The starting design is a 124-residue nanobody (VHH) that lies against a strand and the neighboring helices of its target, a type II toxin-antitoxin RelE/ParE family toxin from Haloarcula.

Target: MADVLLAESATDELASFQPDIEQRIRDKLKQAGENPDHYLERLQGRETFKLKIGREYRAEIDWDKNEPVLRVLRIGHRDGFYDS

Starting binder: EVQVVESGGGLVQPGGSLRLSCAASGFQSSGDSWIVAWYRQAPGNQHERVAIILNSGRTIYRDSVKGRFTISRDNAKNTGYLQMNSLKSEDTAVYYCATRIWRALKVDGQEDYWGQGTQVTVSS

The predicted pose of the binder on its target:
Amino acid sequence: MADVLLAESATDELASFQPDIEQRIRDKLKQAGENPDHYLERLQGRETFKLKIGREYRAEIDWDKNEPVLRVLRIGHRDGFYDS
Amino acid sequence: EVQVVESGGGLVQPGGSLRLSCAASGFQSSGDSWIVAWYRQAPGNQHERVAIILNSGRTIYRDSVKGRFTISRDNAKNTGYLQMNSLKSEDTAVYYCATRIWRALKVDGQEDYWGQGTQVTVSS
Repeated sequence: MADVLLAESATDELASFQPDIEQRIRDKLKQAGENPDHYLERLQGRETFKLKIGREYRAEIDWDKNEPVLRVLRIGHRDGFYDS
Repeated sequence: EVQVVESGGGLVQPGGSLRLSCAASGFQSSGDSWIVAWYRQAPGNQHERVAIILNSGRTIYRDSVKGRFTISRDNAKNTGYLQMNSLKSEDTAVYYCATRIWRALKVDGQEDYWGQGTQVTVSS
């Protein structure tokens, strides 16, 4: 089980969503912290991981498997998520 | 403990202006992520978010108030503001300040605090 930490920019992104969407994202992040190997997929060409949140949302996560911490770098809609 | 107090509501004619204040205390705004939002609720309706100012300073407005309302914040005073111009009868509601902090930036460290509300009435 890993702690889930938010980058300051990710706290802003999370707060920008409608409340029901925000709650769904927060719940999925906690779930990923309980079982990172199950939920996180390594991003091609990056040192970071992807978390799928429903069909429409994604989080990019910095996870060092030697440390019980997930660091959420950003959260956004899947369309254009990797273009920024 | 964290306390949130709204002020600045009142009765105003259509086209008038009001400035709401949201005084927050009991936390360090520079040490925790701090976000301020204004919500409103008219009788028979659900709460709706009117405006939010994010920790970065980015602002987001409900479409119906864009161009008329301005949210701002003074971090030194731990105070948020909502300047409401060109008020319309449909703006009549109880306005609530909500402040959110993230203790140590943990996803389970989110804390939401609400004021008691301030009545805004727009009527001729």

Every complex here is modeled, and every binding outcome is a prediction rather than a measurement. Numbering is sequential along each chain, not by an antibody scheme, and residues belong to the binder unless marked as the target's.

In CDR3, L105 and V107 pair their backbones with target L6 and V4, R100 forms a salt bridge with target E22, and W102 rests on target L6, T11 and L14. CDR2 lies along target E8, D12, A15 and S16. This design is the first baseline.

## Mutant 1

Is V107→L expected to increase affinity for the target?

Prediction: Yes, an increase is expected. Leucine keeps valine's backbone hydrogen bond and its packing against target V4, L6, R26 and L29, and also reaches target K30. The extra carbon probably fills the space between strand and helix better. This mutant becomes the baseline.

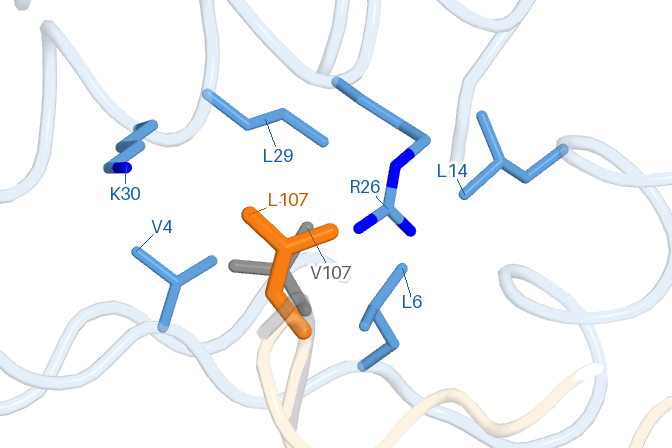
V107→L, with the old side chain gray, the new one orange, and target V4, L6, L14, R26, L29 and K30 blue. Throughout, dashed lines are the polar contacts of just the one model drawn; the description keeps to bonds found in a majority of the models.

## Mutant 2

Would L54→H be preferred over the baseline?

Prediction: No, the baseline binds far better. In CDR2, leucine touches target D12 and A15. Histidine keeps only the first contact, and I60 leaves target S16. A polar ring may fit this helix face poorly.

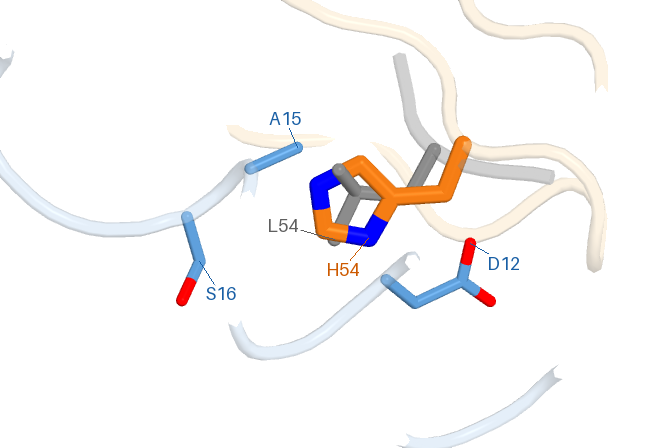
L54→H beside target D12, A15 and S16.

## Mutant 3

Good or bad for binding: I60→Y?

Prediction: Very bad. Isoleucine sits against target S16, which tyrosine only grazes, and I35, R49 and I52 all lose contact with target A15. The bulky ring seems to unseat this patch.

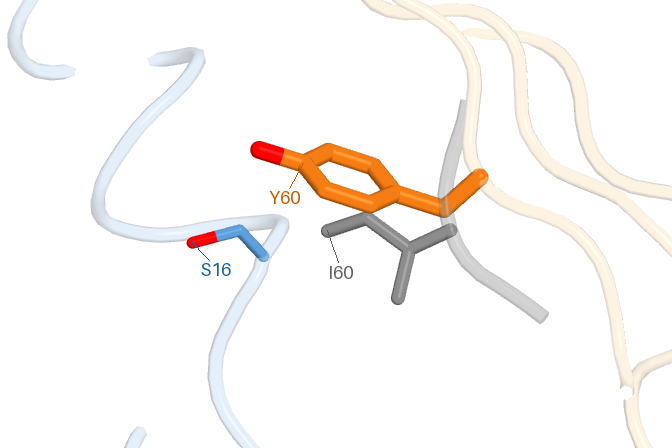
I60→Y beside target S16.

## Mutant 4

What consequence does K106→R + Q110→I have for binding?

Prediction: Binding becomes stronger. Arginine keeps lysine's contact with target L5 and adds a salt bridge to target D3. Isoleucine gives up glutamine's hydrogen bond to target R26 but still lies against it. Either CDR3 mutation could be responsible, and both enter the baseline.

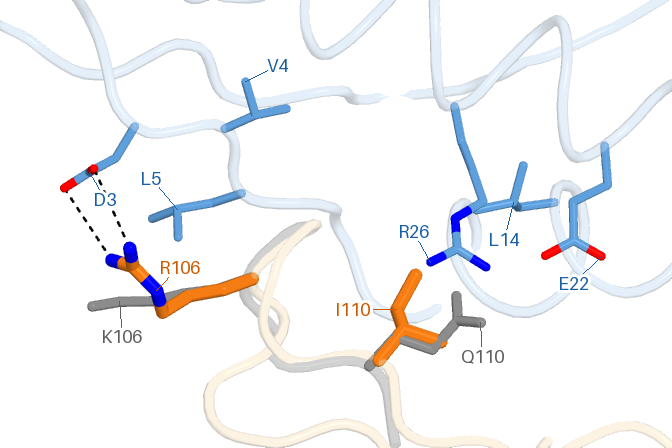
K106→R + Q110→I near target D3, L5 and R26.

## Mutant 5

Does R100→P weaken or strengthen the association?

Prediction: It weakens it greatly. Arginine pairs with target E22, despite lying near the like charge of target R26, whereas proline makes no lasting contact. CDR2's hydrogen bonds also rearrange. The lost salt bridge is a likely cause.

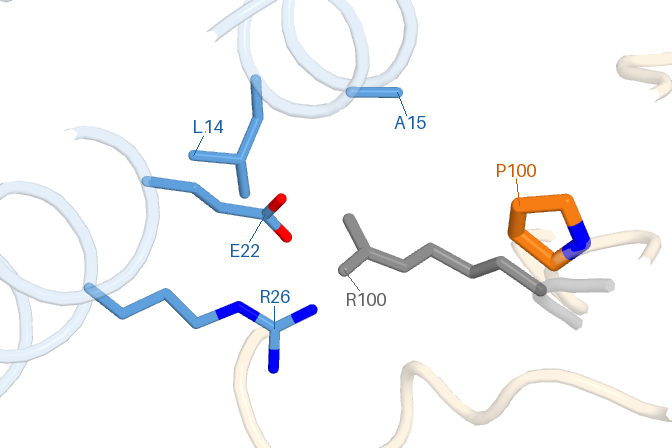
R100→P near target E22 and R26.

## Mutant 6

Is R100→W + A104→M expected to increase affinity?

Prediction: No, a large decrease is expected. Tryptophan only brushes target E22, and methionine loses alanine's faint contact with target L5. L54 and I60 also lose some packing. The missing salt bridge is again a suspect, though methionine may share the blame.

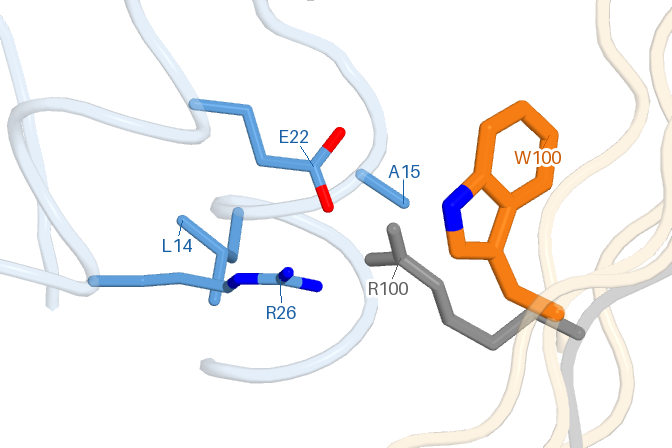
R100→W near target E22 and R26.

## Mutant 7

Would S56→T be preferred for engaging the target?

Prediction: No, the baseline binds better. Threonine preserves both of this CDR2 serine's hydrogen bonds to target D12 and adds packing there. These contacts do not explain the decline.

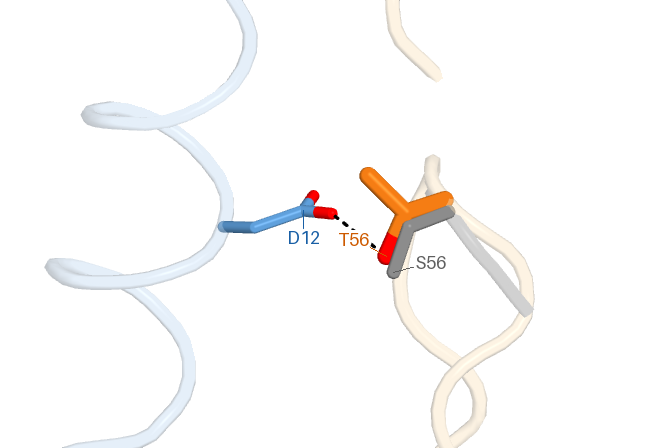
S56→T beside target D12.

## Mutant 8

Good or bad for binding: R58→H?

Prediction: Neither. Arginine skims target S16, and histidine has no consistent partner, so this CDR2 position appears peripheral. The baseline keeps R58.

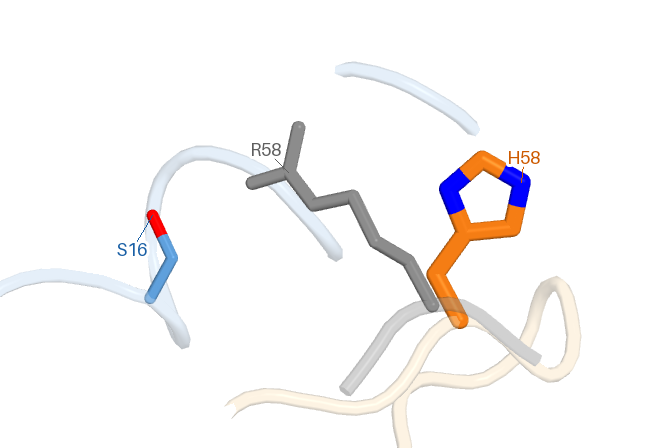
R58→H near target S16.

## Mutant 9

What does L54→R + W102→L do to binding?

Prediction: Binding becomes much weaker. Arginine stays on target D12 but trades contact with target A15 for a hydrogen bond to target S16. In the baseline, W102 rests only on target T11; leucine adds target L6, which L107 loses. Mutant 2 casts suspicion on position 54, but the two effects cannot be separated.

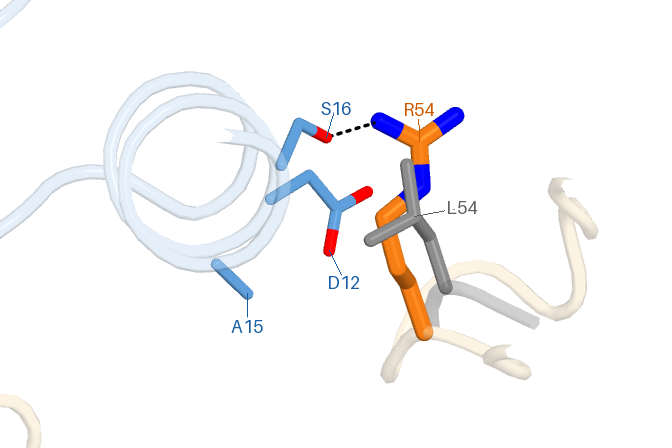
L54→R beside target D12, A15 and S16.

## Mutant 10

Does L54→M + L105→Y weaken or strengthen the association?

Prediction: It weakens it. Methionine keeps target D12 but shifts from target A15 to S16. Tyrosine retains the backbone pairing and adds packing against target L6, E8 and T11. Meanwhile S56, I60 and L107 each lose a contact, which may outweigh the gains. Neither mutation is tested alone.

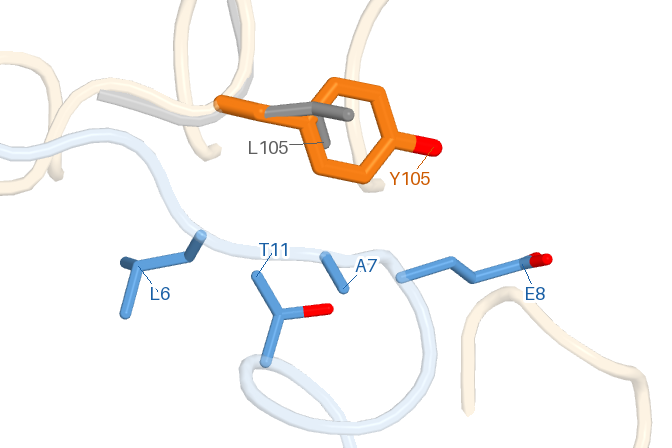
L105→Y beside target L6, A7, E8 and T11.

## Mutant 11

Is R100→P + I110→V expected to raise affinity?

Prediction: No, a decrease is expected. Proline again removes the salt bridge to target E22, and the shorter valine scarcely reaches target R26. The drop is smaller than with proline alone, for reasons the contacts leave unclear.

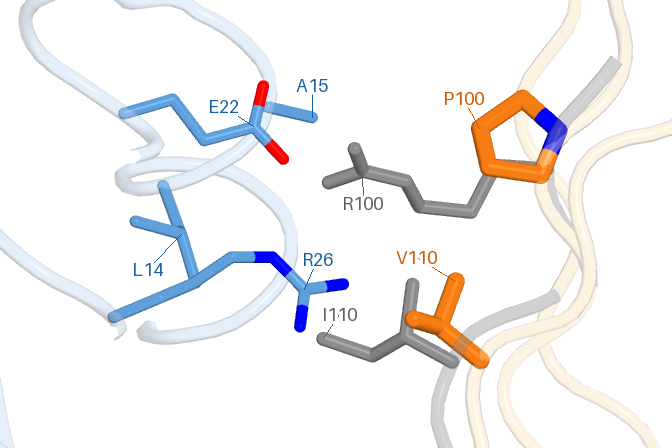
R100→P + I110→V near target E22 and R26.

## Mutant 12

Would R106→Y be preferred over the baseline?

Prediction: No, the baseline binds better. Tyrosine touches target D3 and L5 but, being neutral, cannot replace arginine's salt bridge to the aspartate. This suggests that the charge pair matters.

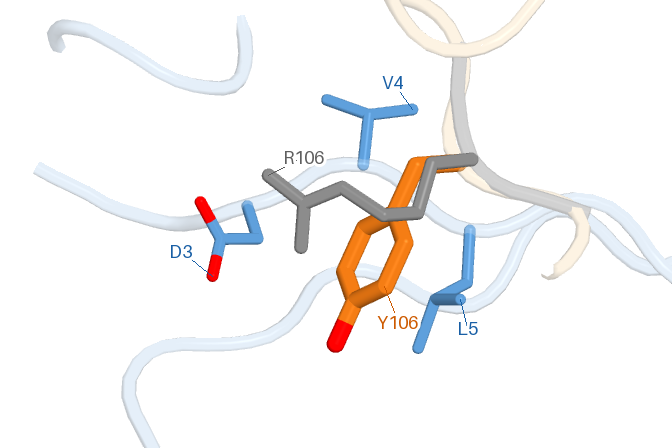
R106→Y beside target D3, V4 and L5.

## Mutant 13

Good or bad for binding: L107→V?

Prediction: Bad. Returning to valine keeps the backbone bond but gives up target K30, supporting the inference from mutant 1 that leucine's extra reach helps.

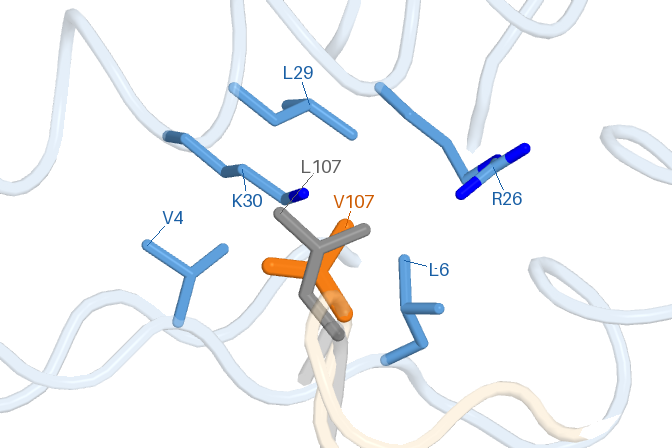
L107→V among target V4, L6, R26, L29 and K30.

## Mutant 14

What consequence does L107→F have for binding?

Prediction: Binding becomes much weaker. Phenylalanine keeps the backbone bond and touches the same residues as leucine, so the contacts alone give no reason. Its rigid ring may be too large for the space.

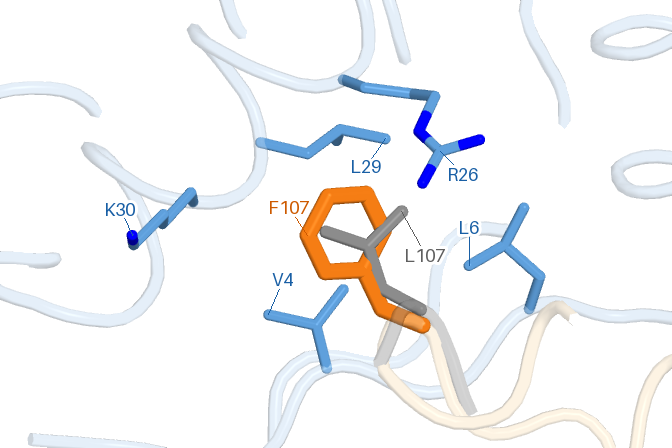
L107→F among target V4, L6, R26, L29 and K30.

## Mutant 15

Does W102→V weaken or strengthen the association?

Prediction: It strengthens it. Both side chains lie against target T11. Elsewhere, L54 leaves target A15, L107 leaves target L6, and N55 loses its hydrogen bond to target E8. The contacts do not explain the gain, and they caution against blaming the position 54 results on target A15 alone. V102 joins the baseline.

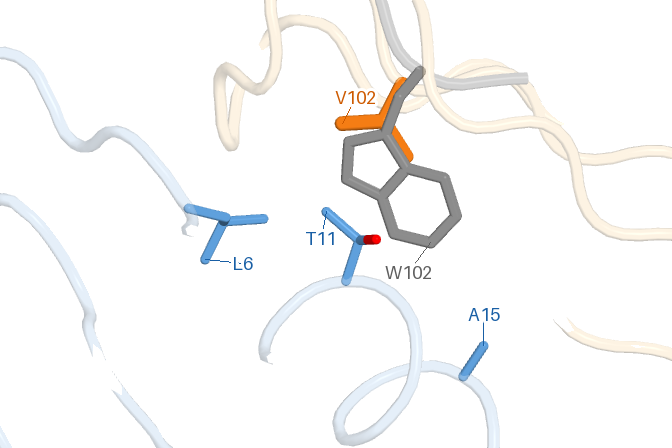
W102→V near target L6, T11 and A15.

## Mutant 16

Is L105→N expected to increase affinity?

Prediction: No, essentially no change is expected. Asparagine loses leucine's contact with target E8 but keeps the backbone hydrogen bond to target L6, which is probably this position's main contribution. The baseline keeps L105.

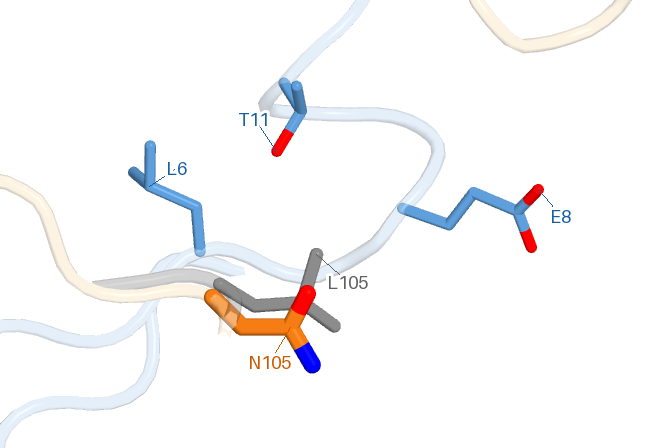
L105→N near target L6, E8 and T11.

## The resulting design

The best design overall is mutant 15, which carries W102→V + K106→R + V107→L + Q110→I. It is predicted to bind far better than the start, and its interface is modeled with confidence.

Final binder: EVQVVESGGGLVQPGGSLRLSCAASGFQSSGDSWIVAWYRQAPGNQHERVAIILNSGRTIYRDSVKGRFTISRDNAKNTGYLQMNSLKSEDTAVYYCATRIVRALRLDGIEDYWGQGTQVTVSS

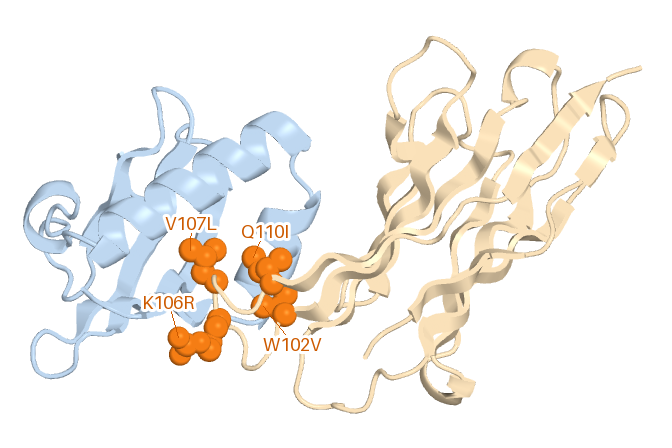
The final complex, with the target pale blue, the binder pale orange and side chains that differ from the start as orange spheres.

The predictions favor a CDR3 that pairs with the target strand through the backbones of positions 105 and 107. Position 107 wants a medium aliphatic side chain, with leucine preferred over both valine and phenylalanine. Arginines at 100 and 106 complement target E22 and D3, and valine is preferred to tryptophan at 102. Isoleucine at 110 lies against target R26, though its own benefit is not isolated.

Along the target helix that bears D12, A15 and S16, the predictions favor keeping aliphatic L54 and I60 and the small, hydrogen-bonding S56. Histidine at 58 and asparagine at 105 are tolerated. The changes to avoid are rings at 54, 60 or 107, threonine at 56, and the loss of either arginine's salt bridge.